Client: The target is a bacterial SRPBCC family protein: MALNFLLNTFADALATGDRPNQGIQVIHEETLVPASLEETFAFFSDAANLERLTPTWLNFRIRSTTPLTMRAGLEIDYVIGLRGFPIPWKTRIDVWEPGVRFVDRQVNGPYLWWHHEHRFEEAIDGTRVIDHVEFVPRLRWITGGFVRRDVEKIFQHRGVTLRQIFAAEHHIIELGPEQKSF

The starting minibinder is: DFDVMIAQAIIKGMSDEEKEKFLKKLEKKLKDLDDDDDDDDDDDEEEIKQIKMVIMILKVKLQNNRKRKKQ

Backbone model:
Amino acid sequence: MALNFLLNTFADALATGDRPNQGIQVIHEETLVPASLEETFAFFSDAANLERLTPTWLNFRIRSTTPLTMRAGLEIDYVIGLRGFPIPWKTRIDVWEPGVRFVDRQVNGPYLWWHHEHRFEEAIDGTRVIDHVEFVPRLRWITGGFVRRDVEKIFQHRGVTLRQIFAAEHHIIELGPEQKSF
Amino acid sequence: DFDVMIAQAIIKGMSDEEKEKFLKKLEKKLKDLDDDDDDDDDDDEEEIKQIKMVIMILKVKLQNNRKRKKQ
């Protein structure tokens, strides 16, 4: 996990004034997607694609009226089915920097605090998609790490799914100028 | 309340055997917290509150299951 990501999360939270002092769990996942930066970022610009990236056991559904225009300030309503029990979740996009990163933060939902930075970096053989999640679980004295383990599984699934989606479209993938193919 | 929703979701995924085992663990933890020294802090109070809430939910669920088995 890179120090710069921790500093960015801290700076973002200082701007909002709500980062907790204790109990923060950090999940950092990187996935190499065989697609251009532009194609990869465009995938995340379509909110309908967010549902495609979640495991079926989470029963993740967008409840906001679609289509959504991704922008800073957008709030999105979801529901997740945690072990069959529906839990509402509202997030806000605090940062929207096209082609670079975006940040969503929990307004209310299953966590005490949730900050998720999505970052996109050009790589020789595609795009590096970086998910840096900081969160505080609810009921931390009851759950023991169980929530952290579930969040880890969600982001591992997300990485596999991203690679599968873009592998199916691999014949249109362009790499950097020195690595262009087909 | 999201805490109640999360506790209910966790418990719903448990078998009756798992619920019984979890209840015993929580009751032991609650007793251990009561036996600690006098240096209570705000974290201990919140932990006790959460444990008591989860115990209550577990007991209701286990009691309802026993009633169904007898009918």

Consultant: Every structure and outcome here is a computed prediction, not a laboratory measurement.

Client: What happens with Asp3Val and Met5Leu? In the binder's first helix, Asp3 forms a salt bridge with target Arg138 and touches Leu139, while Met5 lies against target Phe85 and Pro88.

Consultant: The modelled interface deteriorates sharply, leaving no reliable binding pose. Valine cannot pair with arginine, which may matter, but either edit could be responsible.

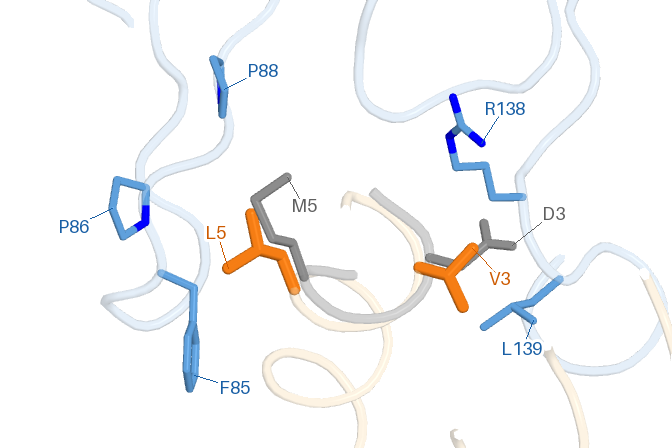
Met5Leu and Asp3Val near Phe85, Pro88, Arg138 and Leu139, with old side chains gray, new ones orange and target residues blue. Throughout, dashed lines are the polar contacts of just the one model drawn; the text goes by what most predictions agree on, which may be fewer bonds.

Client: And Met5Ile with Gln50Trp? Gln50, in the third helix, rests on target Leu139 and Trp141.

Consultant: This mutant underperforms the start in silico and cannot be placed with confidence. Branching at 5 or bulk at 50 might fit poorly.

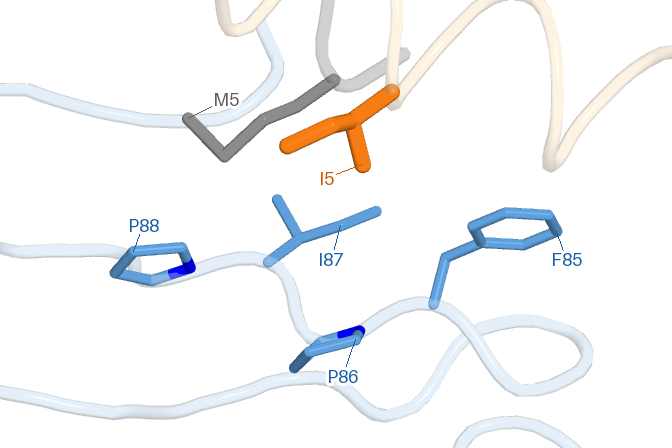
Met5Ile beside target Phe85 and Pro88.

Client: What about Ala9Asn with Met53Arg? Ala9 meets target Leu82 and Phe85; Met53 only grazes target Leu139.

Consultant: The modelled interface deteriorates, and the pose is uncertain. Both edits bring polar groups to hydrophobic surfaces, a plausible cost.

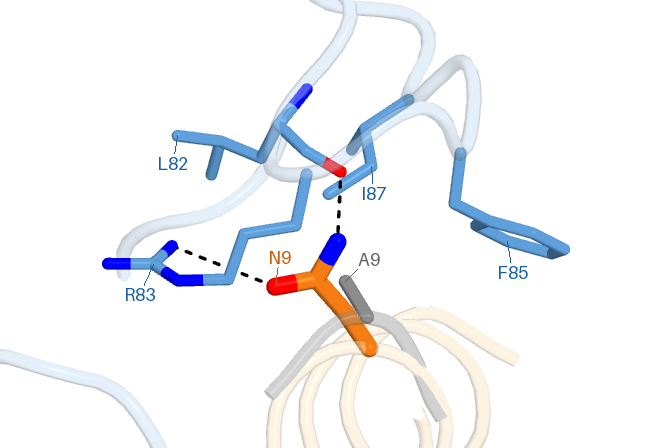
Ala9Asn near target Leu82 and Phe85.

Client: Suppose Asp3Gln replaces the partner of target Arg138, and Ala9Glu the alanine against Leu82 and Phe85?

Consultant: That falls far below the start in silico, with no dependable pose. Removing a salt bridge and putting charge on a greasy patch could both hurt.

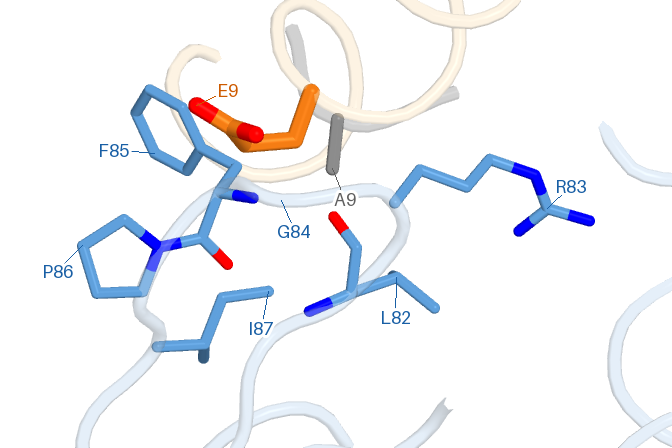
Ala9Glu, overlaid on the earlier pose, near target Leu82 and Phe85.

Client: How about Ala9Met with Phe2Asp? Phe2 nestles among target Ile87, Pro88, Asn108, Gly109 and Arg138.

Consultant: The modelled interface deteriorates severely, and no convincing pose emerges. A small, charged aspartate probably cannot replace the ring's broad packing, though Ala9Met may contribute.

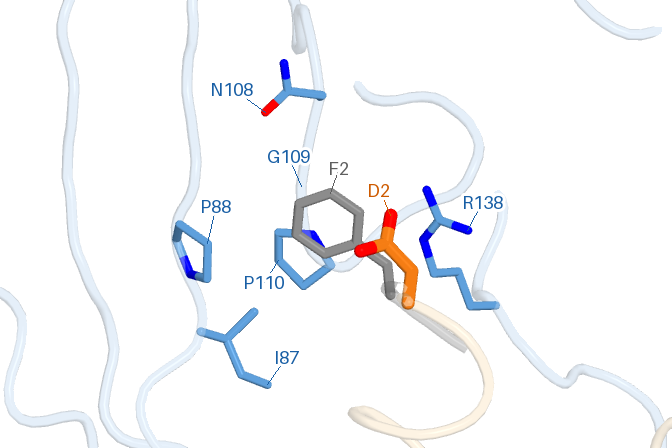
Phe2Asp, overlaid on the earlier pose, among target Ile87, Pro88, Asn108, Gly109 and Arg138.

Client: And Ala9Phe with Ile6Met? Ile6 contacts target Ile87, Pro110 and Leu139.

Consultant: It underperforms by a wide margin in silico, without a trustworthy pose. Both stay hydrophobic, so shape may be the issue.

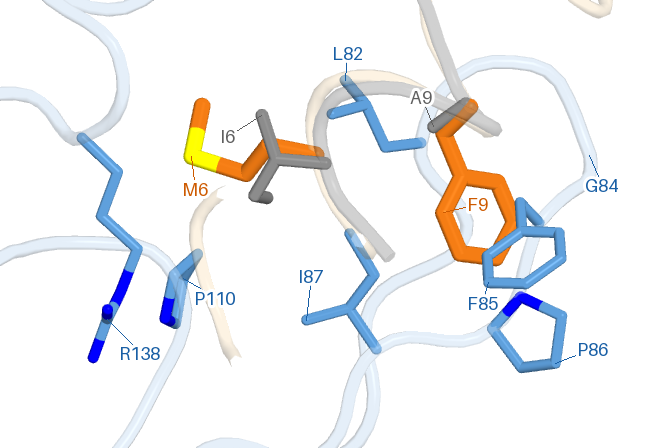
Ile6Met and Ala9Phe, overlaid on the earlier pose, near target Leu82, Phe85, Ile87 and Pro110.

Client: What do Glu47Lys and Gln50Asp do? Both original residues lean on target Trp141, and Gln50 also on Leu139.

Consultant: The modelled interface improves, making this mutant the reference. Both positions keep their contacts, and Asp50 adds hydrogen bonds to the target backbone at Arg140 and Trp141. Binder Glu46 gains a salt bridge with Arg140, while binder Ile6 trades Ile87 for Arg138. A short carboxylate suits backbone NH groups and may anchor this helix, although Lys47 could share the credit.

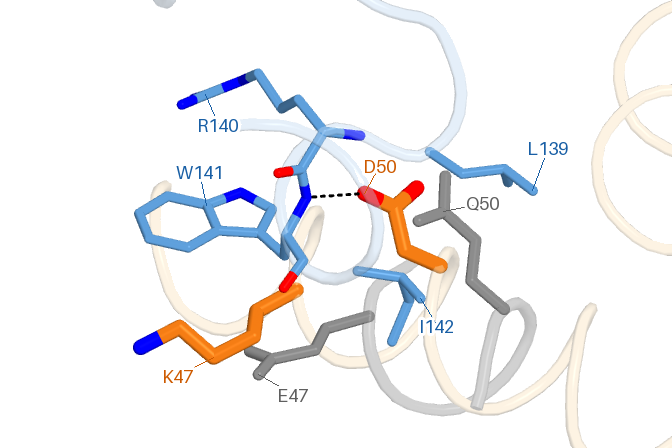
Gln50Asp and Glu47Lys beside target Leu139, Arg140 and Trp141.

Client: From there, what about Gln8Tyr and Lys47Phe? Gln8 touches target Phe85, and Lys47 target Trp141.

Consultant: The pair underperforms the reference in silico. The rings keep those partners, and binder Phe22 reaches target Ile142. However, binder Glu46 loses its Arg140 salt bridge and Trp141 contact, and Ile6 loses Leu139, which may outweigh any aromatic packing.

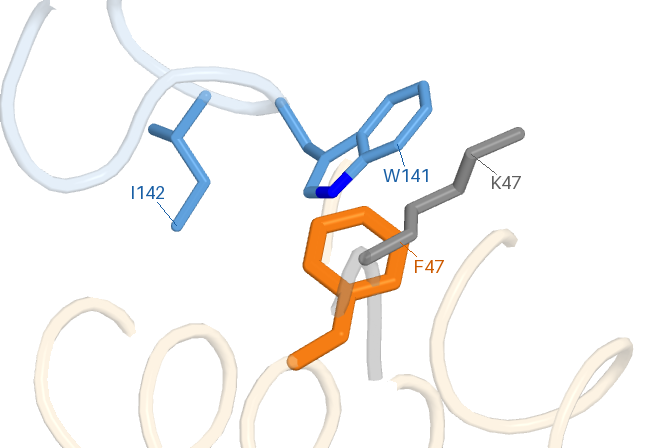
Lys47Phe near target Trp141 and Ile142.

Client: And Ile10Leu with Asp37Pro? Ile10 sits against target Thr143; Asp37, in a binder loop, has no lasting target contact.

Consultant: This one outperforms the reference in silico and replaces it. Leu10 meets target Phe146 and makes a backbone hydrogen bond to Arg83, perhaps seating the first helix better. Pro37 stays off the target but might stiffen its loop.

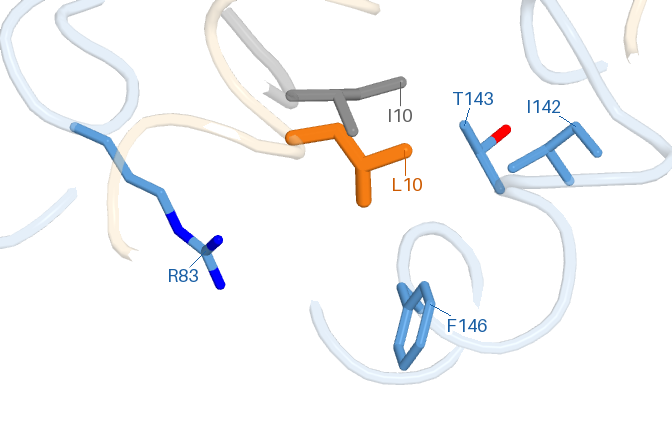
Ile10Leu near target Arg83, Thr143 and Phe146.

Client: What of Ile51His and Met53Ile? Ile51 contacts target Ile142, and Met53 now rests on target Leu139.

Consultant: The modelled interface improves, and both edits join the reference. Each position keeps its partner; binder Glu46 gains a hydrogen bond to target Trp141, while Leu10 loses Phe146. The new bond may help, but the contacts don't reveal which edit matters.

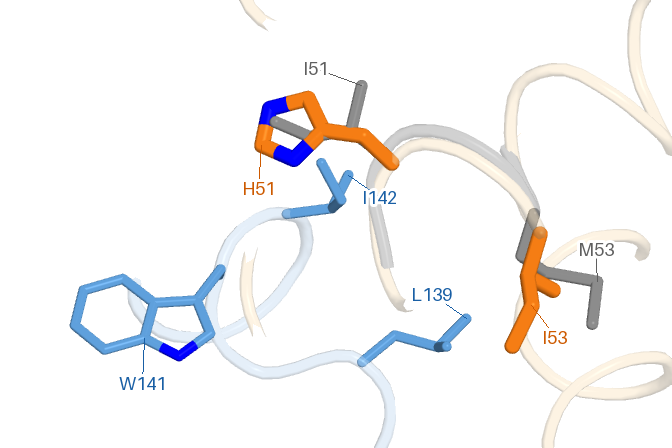
Ile51His and Met53Ile near target Leu139, Trp141 and Ile142.

Client: How do Phe2Leu and Asp50Phe fare? Phe2 occupies the site around target Ile87 and Pro88, and Asp50 bonds to the target backbone.

Consultant: In silico, they underperform drastically, with no credible pose. Phenylalanine's side chain cannot make those hydrogen bonds, and leucine covers less surface, so both helices may lose their hold.

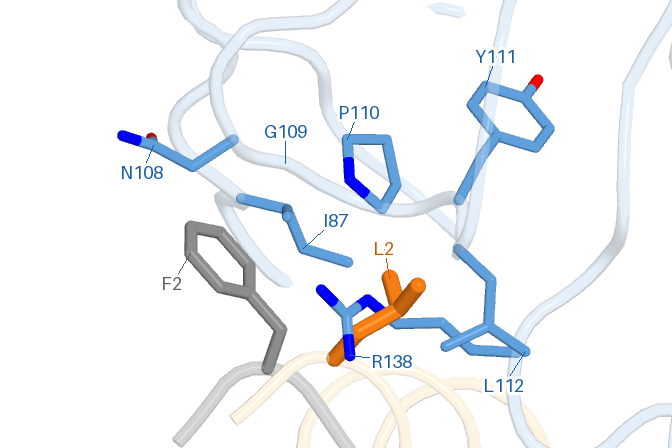
Phe2Leu, overlaid on the earlier pose, near target Ile87, Asn108, Gly109 and Arg138.

Client: And Asp3Ile with Lys12Glu? Asp3 pairs with target Arg138, and Lys12 lies along target Phe85.

Consultant: The modelled interface deteriorates. Ile3 keeps Leu139 but forfeits the salt bridge, and Glu12 only brushes target Arg83 and Phe85. Binder Leu10 regains Phe146, while Glu46 loses packing against Arg140. The missing charge pair is a likely contributor.

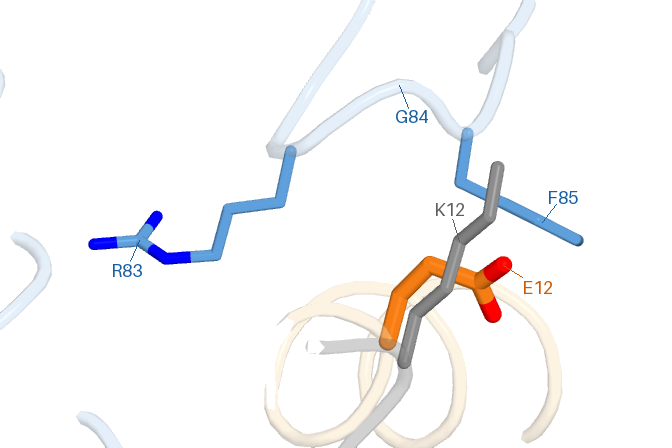
Lys12Glu near target Arg83 and Phe85.

Client: What about Ala9Trp with Lys12His? Both original residues touch target Phe85, and Ala9 also Leu82.

Consultant: The modelled interface holds about level, so the reference stays. Trp9 keeps both partners and adds target Arg83 and Val147, and Leu10 picks up Thr143 and Phe146. His12 only skims Arg83, Gly84 and Phe85, possibly offsetting those gains. Position 9 can apparently take a large ring here, so size alone is unlikely to explain the earlier results.

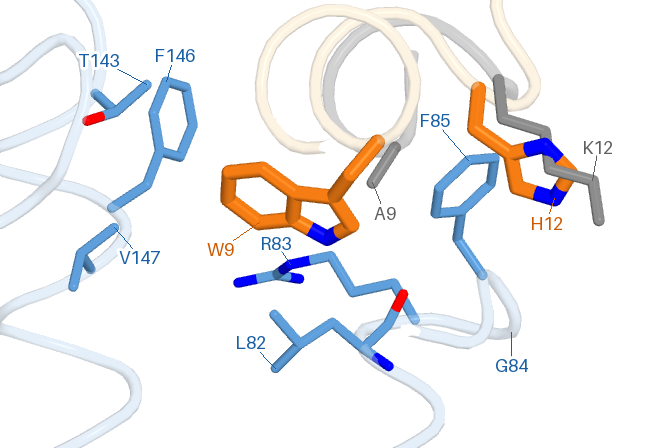
Ala9Trp and Lys12His near target Leu82, Arg83, Phe85 and Val147.

Client: And Ile6Phe with Val54Ile? Ile6 now touches target Pro110, Arg138 and Leu139; Val54 touches target Ile142.

Consultant: That mutant underperforms in silico. Phe6 keeps Arg138 but leaves Pro110 and Leu139 for Leu82, Thr143 and Val147. Ile54 adds Leu139, and binder Leu26 reaches Ile142. The extra packing may not compensate for what position 6 abandons.

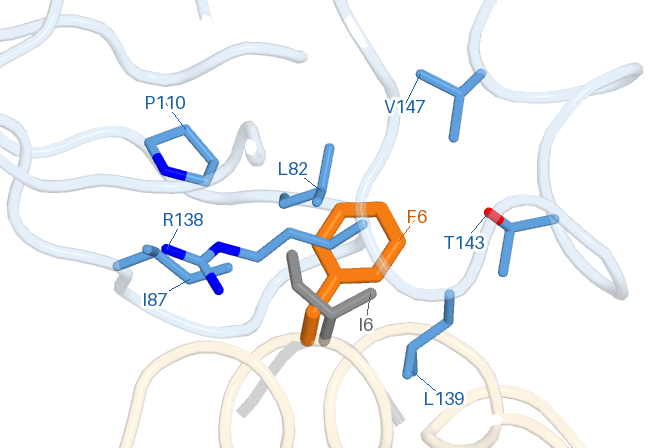
Ile6Phe among target Leu82, Pro110, Arg138, Leu139, Thr143 and Val147.

Client: What if Phe2Leu, at the site around target Ile87, comes with Ala7Met? Ala7 scarcely reaches target Leu139.

Consultant: The modelled interface deteriorates. Leu2 retains target Pro88, Gly109 and Arg138 but loses Ile87 and Asn108. Met7 settles on Leu139 and Leu10 gains Thr143, yet binder Ile6 loses Leu139 and Met5 loses Pro88. Leucine may underfill the site, or methionine may displace its neighbor.

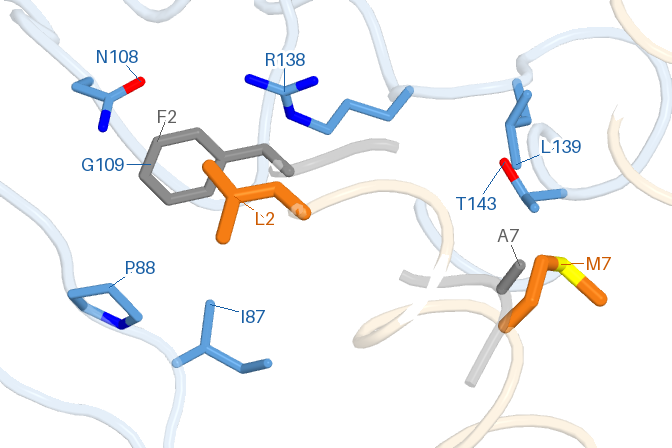
Phe2Leu and Ala7Met near target Ile87, Pro88, Asn108, Arg138 and Leu139.

Client: Which design is best overall?

Consultant: The one carrying Ile10Leu, Asp37Pro, Glu47Lys, Gln50Asp, Ile51His and Met53Ile. It far outperforms the start in silico, with a confidently predicted interface: DFDVMIAQALIKGMSDEEKEKFLKKLEKKLKDLDDDPDDDDDDDEEKIKDHKIVIMILKVKLQNNRKRKKQ

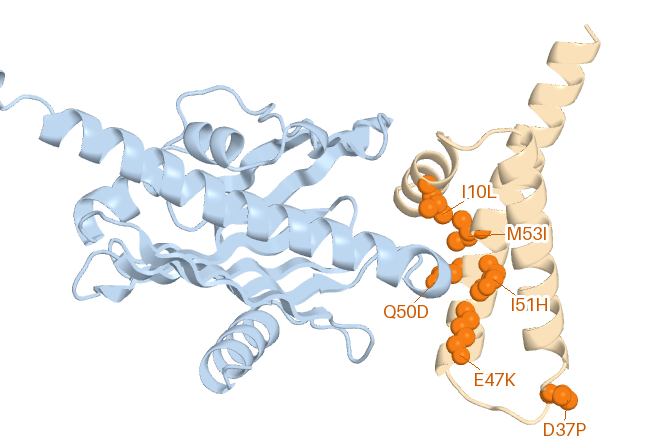
The final complex, with the target pale blue, the binder pale orange and changed side chains as orange spheres.

Client: So what does this target want from a binder?

Consultant: The predictions favor two helices combining hydrophobic packing with well-placed acids. The first uses aromatic Phe2 around target Ile87 and Pro88, acidic Asp3 against Arg138, and aliphatic Ile6 against Pro110 and Leu139. Binder Met5, Gln8, Ala9 and Lys12 cover target Phe85.

In the third helix, they favor acidic Asp43 and Glu46 opposite target Arg140, and short Asp50 bonding to the backbone at Arg140 and Trp141. Binder Lys47 lies on Trp141, His51 and Val54 on Ile142, and Ile53 on Leu139.

They disfavor replacing Phe2, Met5 or Ile6, removing the charge at 3, putting aromatics at 50, or making 9 polar. Added bulk and extra contacts do not reliably help. Since every mutant pairs two edits, these preferences for individual positions remain inferences.